Engineer: I have two chains in front of me. The target is thioredoxin from Leptolinea: MSNVQFLQSADYAKKVEKSTRPVILDFGAEWCSPCKRLSPILENLAAEWTGKVDVFSVDADSSSDLVMRYGVMSLPTLVLIKSGKEVTRVVGLQNKEKLIAHFTPHL
The binder is a nanobody, and this is its starting sequence: EVQLVESGGGLVQPGGSLRLSCAASGGTLSNSLVGWFRQAPGKEREFVAAIDTKKGSTAYADSVKGRFTISADNSKNTAYLQMNSLKPEDTAVYYCAKRSLYFPADWGQGTLVTVSS

Predicted structure:
Amino acid sequence: MSNVQFLQSADYAKKVEKSTRPVILDFGAEWCSPCKRLSPILENLAAEWTGKVDVFSVDADSSSDLVMRYGVMSLPTLVLIKSGKEVTRVVGLQNKEKLIAHFTPHL
Amino acid sequence: EVQLVESGGGLVQPGGSLRLSCAASGGTLSNSLVGWFRQAPGKEREFVAAIDTKKGSTAYADSVKGRFTISADNSKNTAYLQMNSLKPEDTAVYYCAKRSLYFPADWGQGTLVTVSS
């Protein structure tokens, strides 16, 4: 079972907006080579953050409403959300250590 | 590659208004996603507003909803951010960006907005 599940737009309210935990949305696409390189890094992070942070993938091609809502200008983009509000983001491919350093202060 | 130039920043009193412009050259803003971002001293760059220049649909950060309006004029290859009811916390350098699916987004150099008595 993947630690990073796809988020459908219909699930946004329950799984993100009304969530009591921090949520990271990984905006990507199947044609996005850097997104594919980020995937295994995020699987590792999601496993380490089990019970603390929910991590979802968002397909930028099929979830245009979420892309607009968060102003996602390039892929990949990771958005950290708490109580339905964006707290911080990371744009582009980054290694695990940089992602931990960036997100941990906001968790 | 599209070059983006922001203008319209300046000093304004709380409650005042400013209109920012983002003029594009070397490419077009039509049929794309264009956004405004801002960065206050010591803080990360944050999303402000976006417009889909093909569909005309818009989105706003919660902190600016009802106060800011993004628009675009495709005939002038320019996007705009109308900022009303400005607050001191709106003080930042404002950047325009154009979506690029294969490469980093195109960014302008920024225009400073200061909201102060």
What does the site look like?

Analyst: Thioredoxin is a small redox protein, and Trp31 and Cys32 at the edge of this site belong to its active-site motif. The middle of the site is greasy: Met68 and Met73 of the target, with Tyr70, Gly71 and Leu75 close by. Lys85 and Thr88 add a more polar side. On the starting binder, leucine 33 in CDR1 packs against Met68 and Met73, aspartate 52 and alanine 59 in CDR2 lie on Met68, and arginine 99 and alanine 105 in CDR3 lie on Met73. From the framework, phenylalanine 37 packs on Met73, phenylalanine 47 covers Tyr70 and Gly71, glutamate 44 hydrogen-bonds to Thr88, and aspartate 62 forms a salt bridge with Lys85. Nobody has measured binding here: the structures and the effects of every substitution come from a structure prediction model.

Engineer: The first mutant carries three substitutions: glycine 35 to arginine in CDR1, and arginine 99 to glycine and leucine 101 to phenylalanine in CDR3. What do the old residues do?

Analyst: Arg99 packs on the target's Met73, Gly35 lightly touches the same methionine, and Leu101 grazes Trp31. The mutant underperforms in silico by a wide margin, so the starting design remains the incumbent. The model finds no placement it trusts, which leaves no new contacts to read. A likely factor is the large charge brought to position 35, beside a greasy methionine, but the three changes can't be separated.

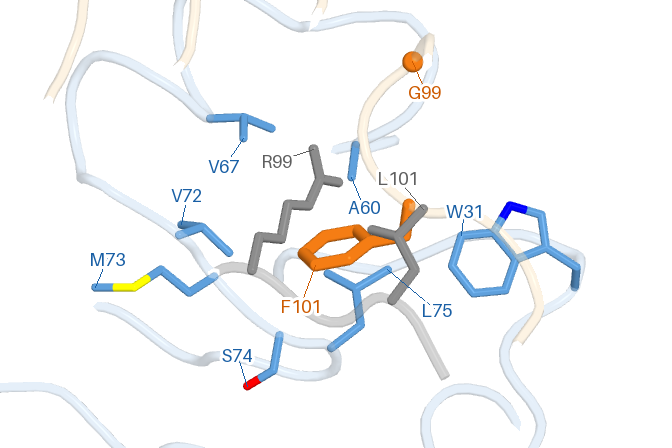
Leucine 101 to phenylalanine and arginine 99 to glycine, with the old side chains gray, the new ones orange and target residues including Trp31, Val72 and Met73 blue. Here and below, any dashes link polar atoms that lie close in one sampled model; the text goes by what most predictions agree on, which may be fewer bonds.

Engineer: Next, a single substitution in CDR2: alanine 59 to asparagine.

Analyst: Ala59 is a small residue resting on Met68 of the target. Changing it is computed to be strongly unfavorable, and the incumbent stays. Again the model commits to no reliable pose. Asparagine is both larger and more polar than alanine, which probably suits a methionine surface poorly.

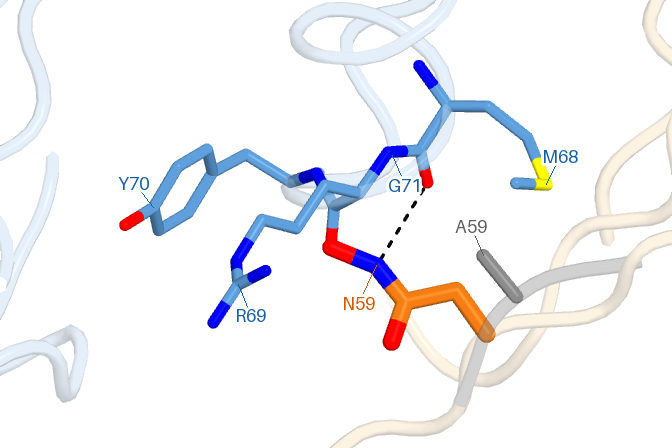
Alanine 59 to asparagine, near the target's Met68, Arg69, Tyr70 and Gly71.

Engineer: Now two neighbors in CDR3: phenylalanine 103 to alanine and proline 104 to tyrosine.

Analyst: Both old residues make only slight contact with the target's Ser74. The modelled interface improves, and this mutant becomes the incumbent. Ala103 now packs on Leu75, while Tyr104 lightly touches Met73 and Ser74. The salt bridge from Asp62 to Lys85 disappears, yet the prediction still favors the pair. The smaller side chain at 103 may allow a closer fit to Leu75, though the two substitutions aren't tested apart.

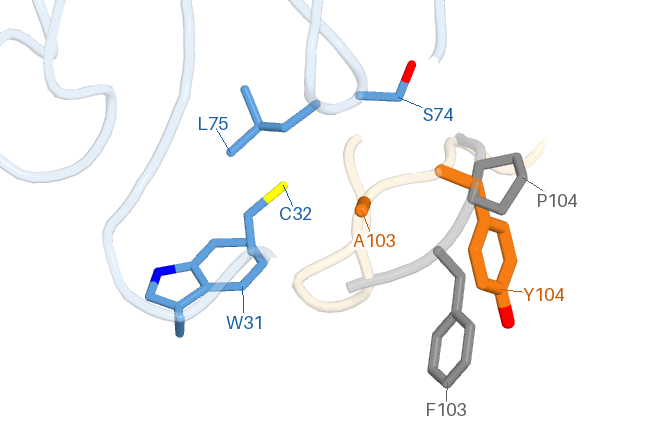
Phenylalanine 103 to alanine and proline 104 to tyrosine, with the old binder laid onto the new pose, near the target's Trp31, Cys32, Ser74 and Leu75.

Engineer: On that background, aspartate 52 to glutamate in CDR2.

Analyst: Asp52 packs against the target's Met68. The substitution is predicted to leave binding about where it was, and the incumbent is kept. Glu52 rests on Met68 just as the aspartate did, and Ala103 gains a contact with Trp31. The two side chains share the same charge and differ little in size, which fits the neutral result.

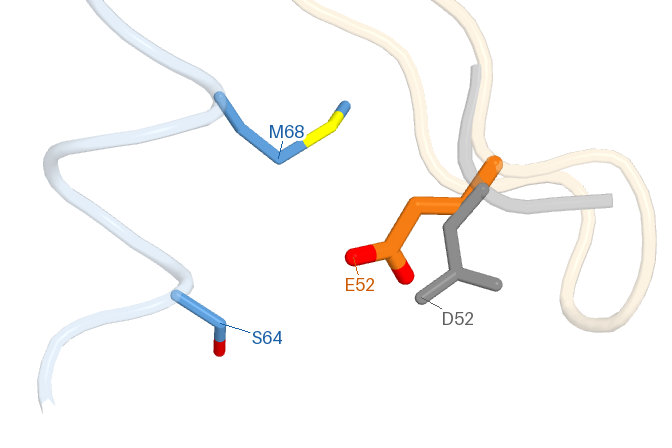
Aspartate 52 to glutamate, near the target's Ser64 and Met68.

Engineer: Then tyrosine 104 to glycine, alone.

Analyst: Tyr104 touches Met73 and Ser74 only lightly. Without it, the modelled interaction gets weaker, so the tyrosine stays in the incumbent. Gly104 still brushes the same two target residues. Losing an aromatic side chain could cost some contact surface, but the listed contacts barely change and don't really explain the drop.

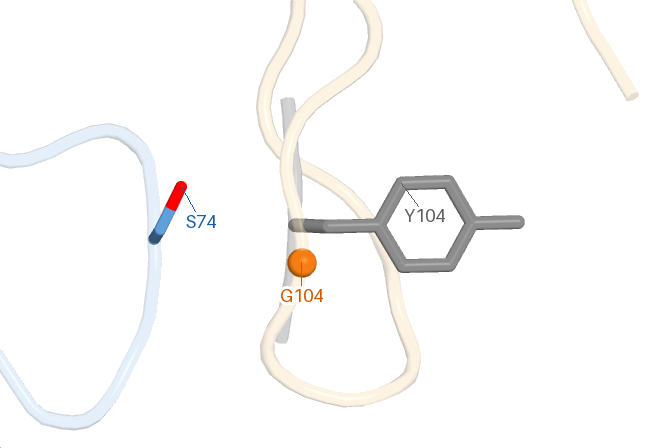
Tyrosine 104 to glycine, near the target's Ser74.

Engineer: A triple mutant: leucine 33 to valine, aspartate 52 to valine and tyrosine 104 to histidine.

Analyst: Leu33 packs on both Met68 and Met73, Asp52 on Met68, and Tyr104 lightly touches Met73 and Ser74. Together, the changes are predicted to diminish binding severely, and the incumbent is unchanged. There is no dependable pose to inspect. Valine is shorter than leucine and may fill the space between the methionines less well, but the result belongs to all three substitutions.

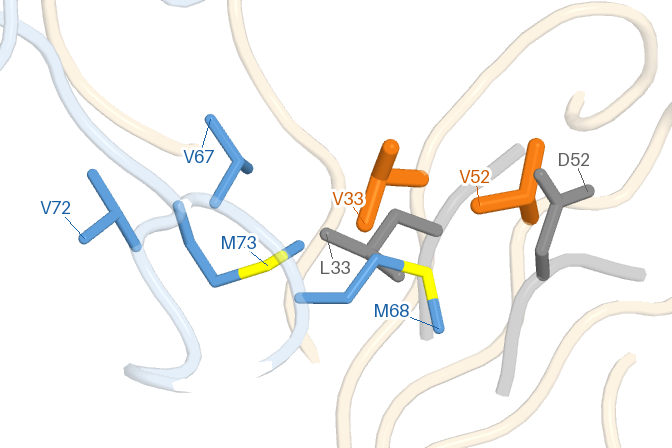
Leucine 33 to valine and aspartate 52 to valine, near the target's Val67, Met68, Val72 and Met73.

Engineer: Isoleucine 51 to tyrosine, also in CDR2?

Analyst: Ile51 sits at the margin, just reaching Met68 of the target. The mutant performs on a par with the incumbent in silico, and the isoleucine is retained. Tyr51 has the same faint contact with Met68, and the binder's Lys55 picks up a hydrogen bond to Ser64. A residue this lightly engaged probably has room to vary.

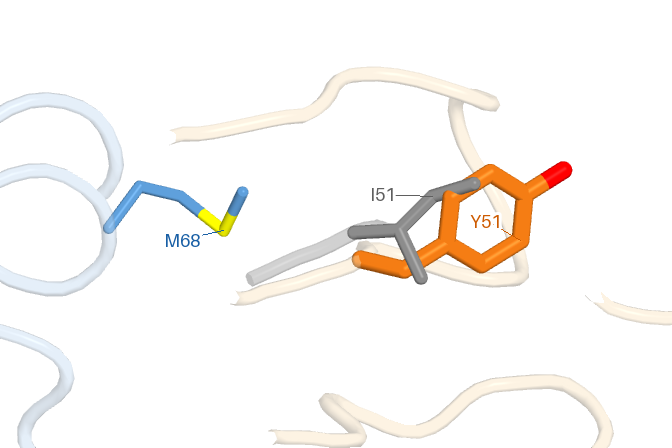
Isoleucine 51 to tyrosine, near the target's Met68.

Engineer: Another triple: isoleucine 51 to methionine, aspartate 52 to tryptophan and alanine 103 to asparagine.

Analyst: Ile51 touches Met68 lightly, Asp52 packs on it, and Ala103 packs on Leu75. The modelled interface deteriorates, and the incumbent holds. Met51 and Trp52 keep their predecessors' contacts with Met68. Asn103 packs on Trp31 instead of Leu75, although its backbone hydrogen-bonds with the backbone of Leu75. Trading a small nonpolar residue for a polar one at 103 may contribute, but so may the bulky tryptophan.

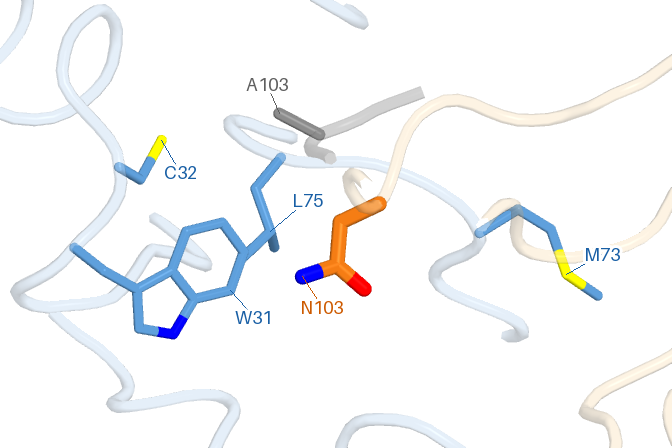
Alanine 103 to asparagine, near the target's Trp31, Cys32, Met73 and Leu75.

Engineer: Valine 34 to lysine in CDR1, with serine 100 to threonine and leucine 101 to isoleucine in CDR3.

Analyst: All three old residues make light contact: Val34 and Ser100 with Met73, Leu101 with Trp31. The combination is computed to be highly unfavorable, so the incumbent survives. The model can't place this binder with confidence. Lysine is the most drastic of the changes, putting a charge where a nonpolar residue had faced Met73, and is a reasonable suspect rather than a proven cause.

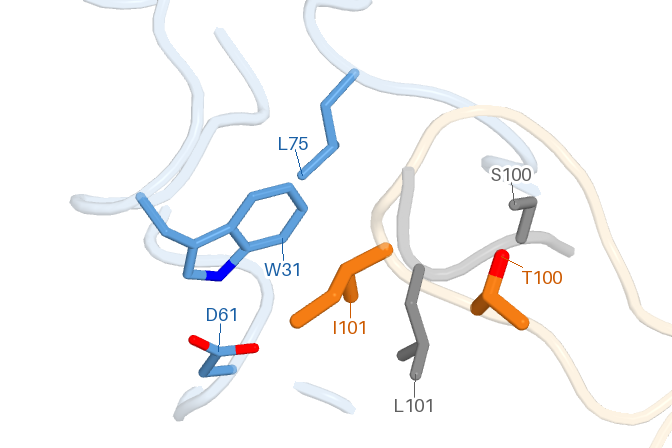
Leucine 101 to isoleucine and serine 100 to threonine, near the target's Trp31, Asp61 and Leu75.

Engineer: Leucine 33 to valine again, this time with serine 100 to phenylalanine.

Analyst: Leu33 spans Met68 and Met73, and Ser100 lightly touches Met73. This mutant falls far behind the incumbent in silico and is set aside. No trustworthy pose emerges. The shorter valine may again leave the methionines poorly covered, and phenylalanine is much larger than serine, so either could be responsible.

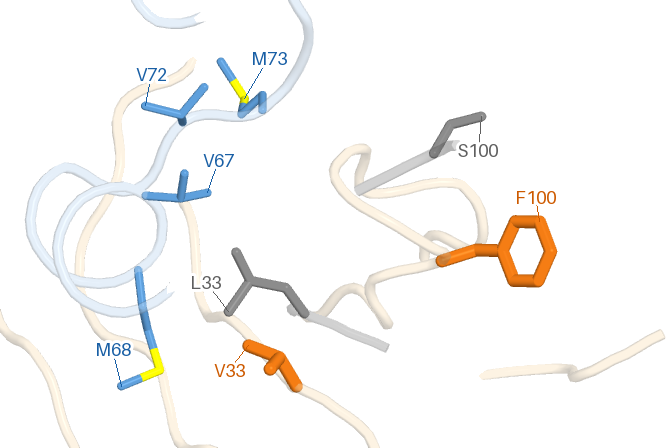
Leucine 33 to valine and serine 100 to phenylalanine, near the target's Val67, Met68, Val72 and Met73.

Engineer: Arginine 99 to histidine, on its own.

Analyst: In the incumbent, Arg99 packs on Met73, and its side chain also hydrogen-bonds to the backbone of the target's Val72. The substitution is predicted to diminish binding drastically, so the arginine stays. The model offers no firm pose for His99. Histidine is shorter and less reliably charged, so it probably can't stand in for arginine's long reach.

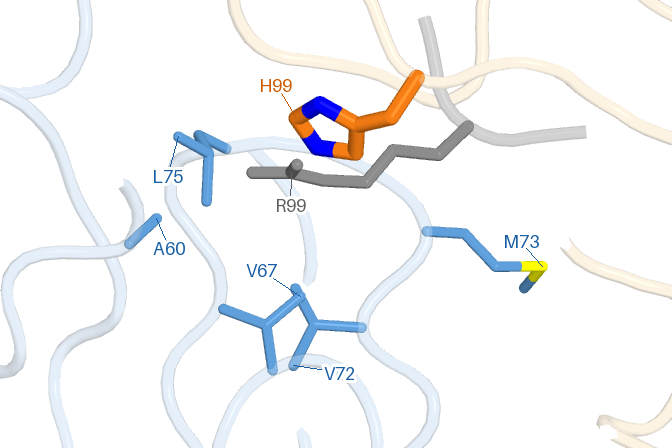
Arginine 99 to histidine, near the target's Ala60, Val67, Val72, Met73 and Leu75.

Engineer: Tyrosine 102 to glycine, also in CDR3.

Analyst: Tyr102 has no lasting contact with the target. The substitution is predicted to boost binding, and the glycine is carried forward in a new incumbent. Gly102 lightly touches Trp31. That one faint contact hardly accounts for the gain; removing an unused bulky side chain may help the loop settle, but this is only a guess.

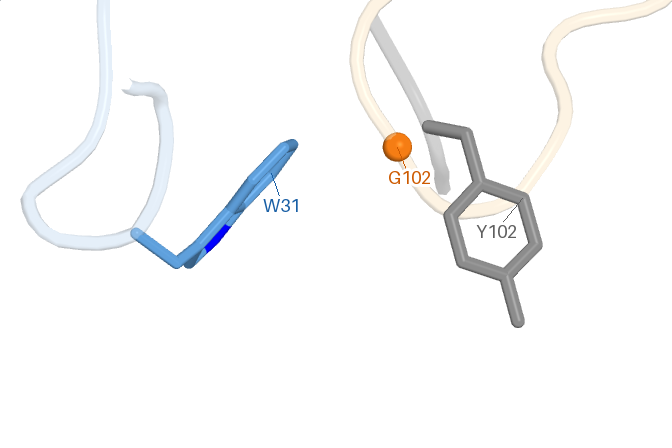
Tyrosine 102 to glycine, near the target's Trp31.

Engineer: Three at once: glycine 35 to glutamate, serine 57 to arginine and alanine 103 to leucine.

Analyst: Gly35 lightly touches Met73, Ser57 does the same to Met68, and Ala103 shares a backbone-to-backbone hydrogen bond with Leu75. The modelled interaction gets far weaker, and the incumbent remains. The pose can't be relied on. Each substitution adds bulk, and two add charge next to methionines, which plausibly hurts, but the blame can't be divided.

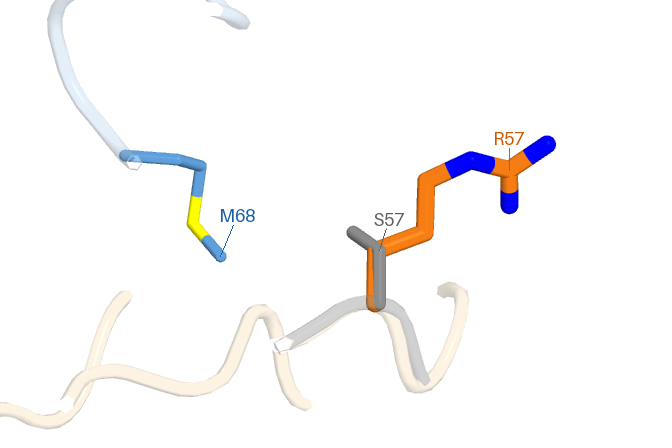
Serine 57 to arginine, with the variant laid onto the earlier design's pose, near the target's Met68.

Engineer: Threonine 58 to tyrosine in CDR2.

Analyst: Thr58 only grazes Met68. The mutant underperforms the incumbent in silico, and the threonine is kept. Tyr58 grazes the same methionine, so the contacts don't show why. Tyrosine's extra size may be awkward there.

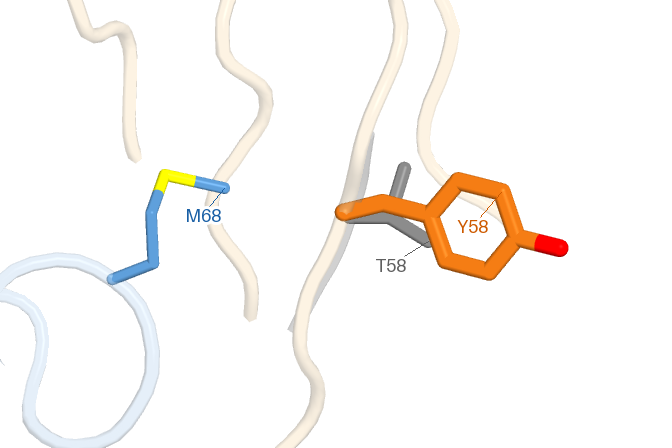
Threonine 58 to tyrosine, near the target's Met68.

Engineer: Back to 99: arginine to proline.

Analyst: Arg99 is packed on Met73. Proline is computed to be severely unfavorable, leaving the incumbent in place. No confident arrangement is found. Proline has neither the length nor the charge of arginine, the same shortfall suggested for histidine.

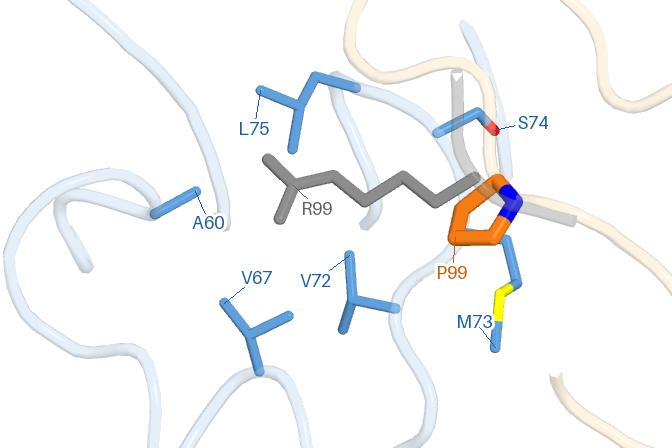
Arginine 99 to proline, with the variant laid onto the earlier design's pose, near the target's Ala60, Val67, Val72, Met73, Ser74 and Leu75.

Engineer: A triple across the loops: leucine 33 to methionine, aspartate 52 to glutamate and tyrosine 104 to glycine.

Analyst: Leu33 packs on Met68 and Met73, Asp52 on Met68, and Tyr104 lightly touches Met73 and Ser74. The mutant outperforms the incumbent in silico and replaces it. Met33 now reaches Val67 and Gly71 as well as both methionines, and Phe37 also packs on Gly71. Glu52 and Gly104 keep the old contacts at their positions. Methionine's longer nonpolar side chain is a plausible source of the gain, but it is never tested alone.

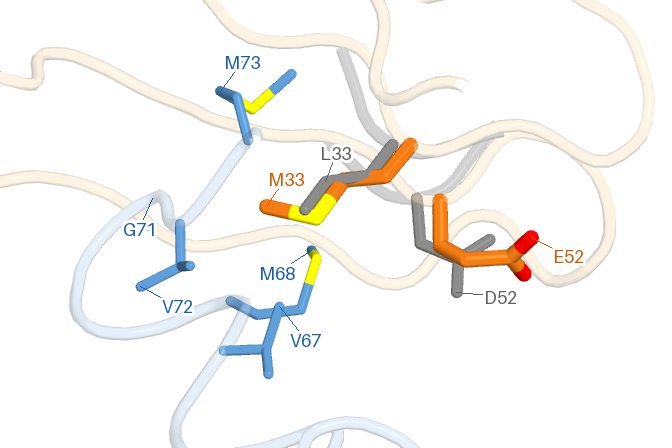
Leucine 33 to methionine and aspartate 52 to glutamate, near the target's Val67, Met68, Gly71, Val72 and Met73.

Engineer: On that design, arginine 99 to glycine with glycine 104 to isoleucine.

Analyst: Arg99 packs on Met73, and Gly104 lightly touches Met73 and Ser74. The modelled interface deteriorates badly, and the incumbent stands. Here there is a pose to read: Gly99 merely brushes Met73, and Ile104 has no steady contact. Met33 gains Val72 and Leu101 packs on Trp31, but Phe37 loses Gly71, Ala50 loses Met68, and Ala103 loses its backbone hydrogen bond with Leu75. Glycine has no side chain to replace arginine's packing, a likely part of the loss.

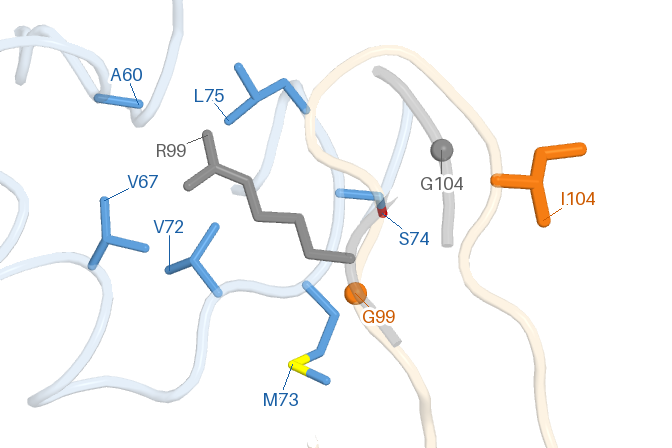
Arginine 99 to glycine and glycine 104 to isoleucine, near the target's Ala60, Val67, Val72, Met73, Ser74 and Leu75.

Engineer: So which design ends up best?

Analyst: The one carrying methionine 33, glutamate 52, glycine 102, alanine 103 and glycine 104. It is predicted to be far better than the start, with a confidently modelled interface: EVQLVESGGGLVQPGGSLRLSCAASGGTLSNSMVGWFRQAPGKEREFVAAIETKKGSTAYADSVKGRFTISADNSKNTAYLQMNSLKPEDTAVYYCAKRSLGAGADWGQGTLVTVSS

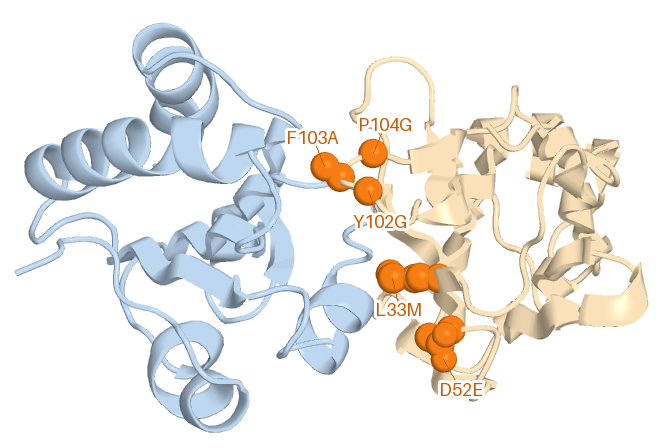
The whole final complex, with the target pale blue, the binder pale orange and the side chains that differ from the start shown as orange spheres.

Engineer: What does this target want from a binder?

Analyst: The predictions favor a snug, mostly nonpolar surface over Met68 and Met73. At 33, they favor a long nonpolar side chain, leucine or methionine; valine appears only in failing combinations. Position 59 wants a small alanine, and asparagine alone is enough to spoil the model. Position 99 wants arginine: histidine and proline each fail alone, and glycine fails in company.

At 52, aspartate and glutamate look interchangeable. Alanine suits 103, beside Leu75, while asparagine and leucine appear there only in losing combinations. Glycine beats tyrosine at 102. At 104 the background matters, since glycine loses alone but belongs to a winning triple. Position 51 tolerates tyrosine, whereas 58 prefers threonine to it.

What to avoid is charge or bulk pushed against the methionines. Charged residues at 34, 35 and 57 occur only in mutants that fail badly, though always alongside other changes. The framework contacts from Phe37, Phe47 and Glu44 persist in the final model and seem worth keeping, but no substitution tests them. The salt bridge to Lys85 looks dispensable, since the design improves in silico as it disappears.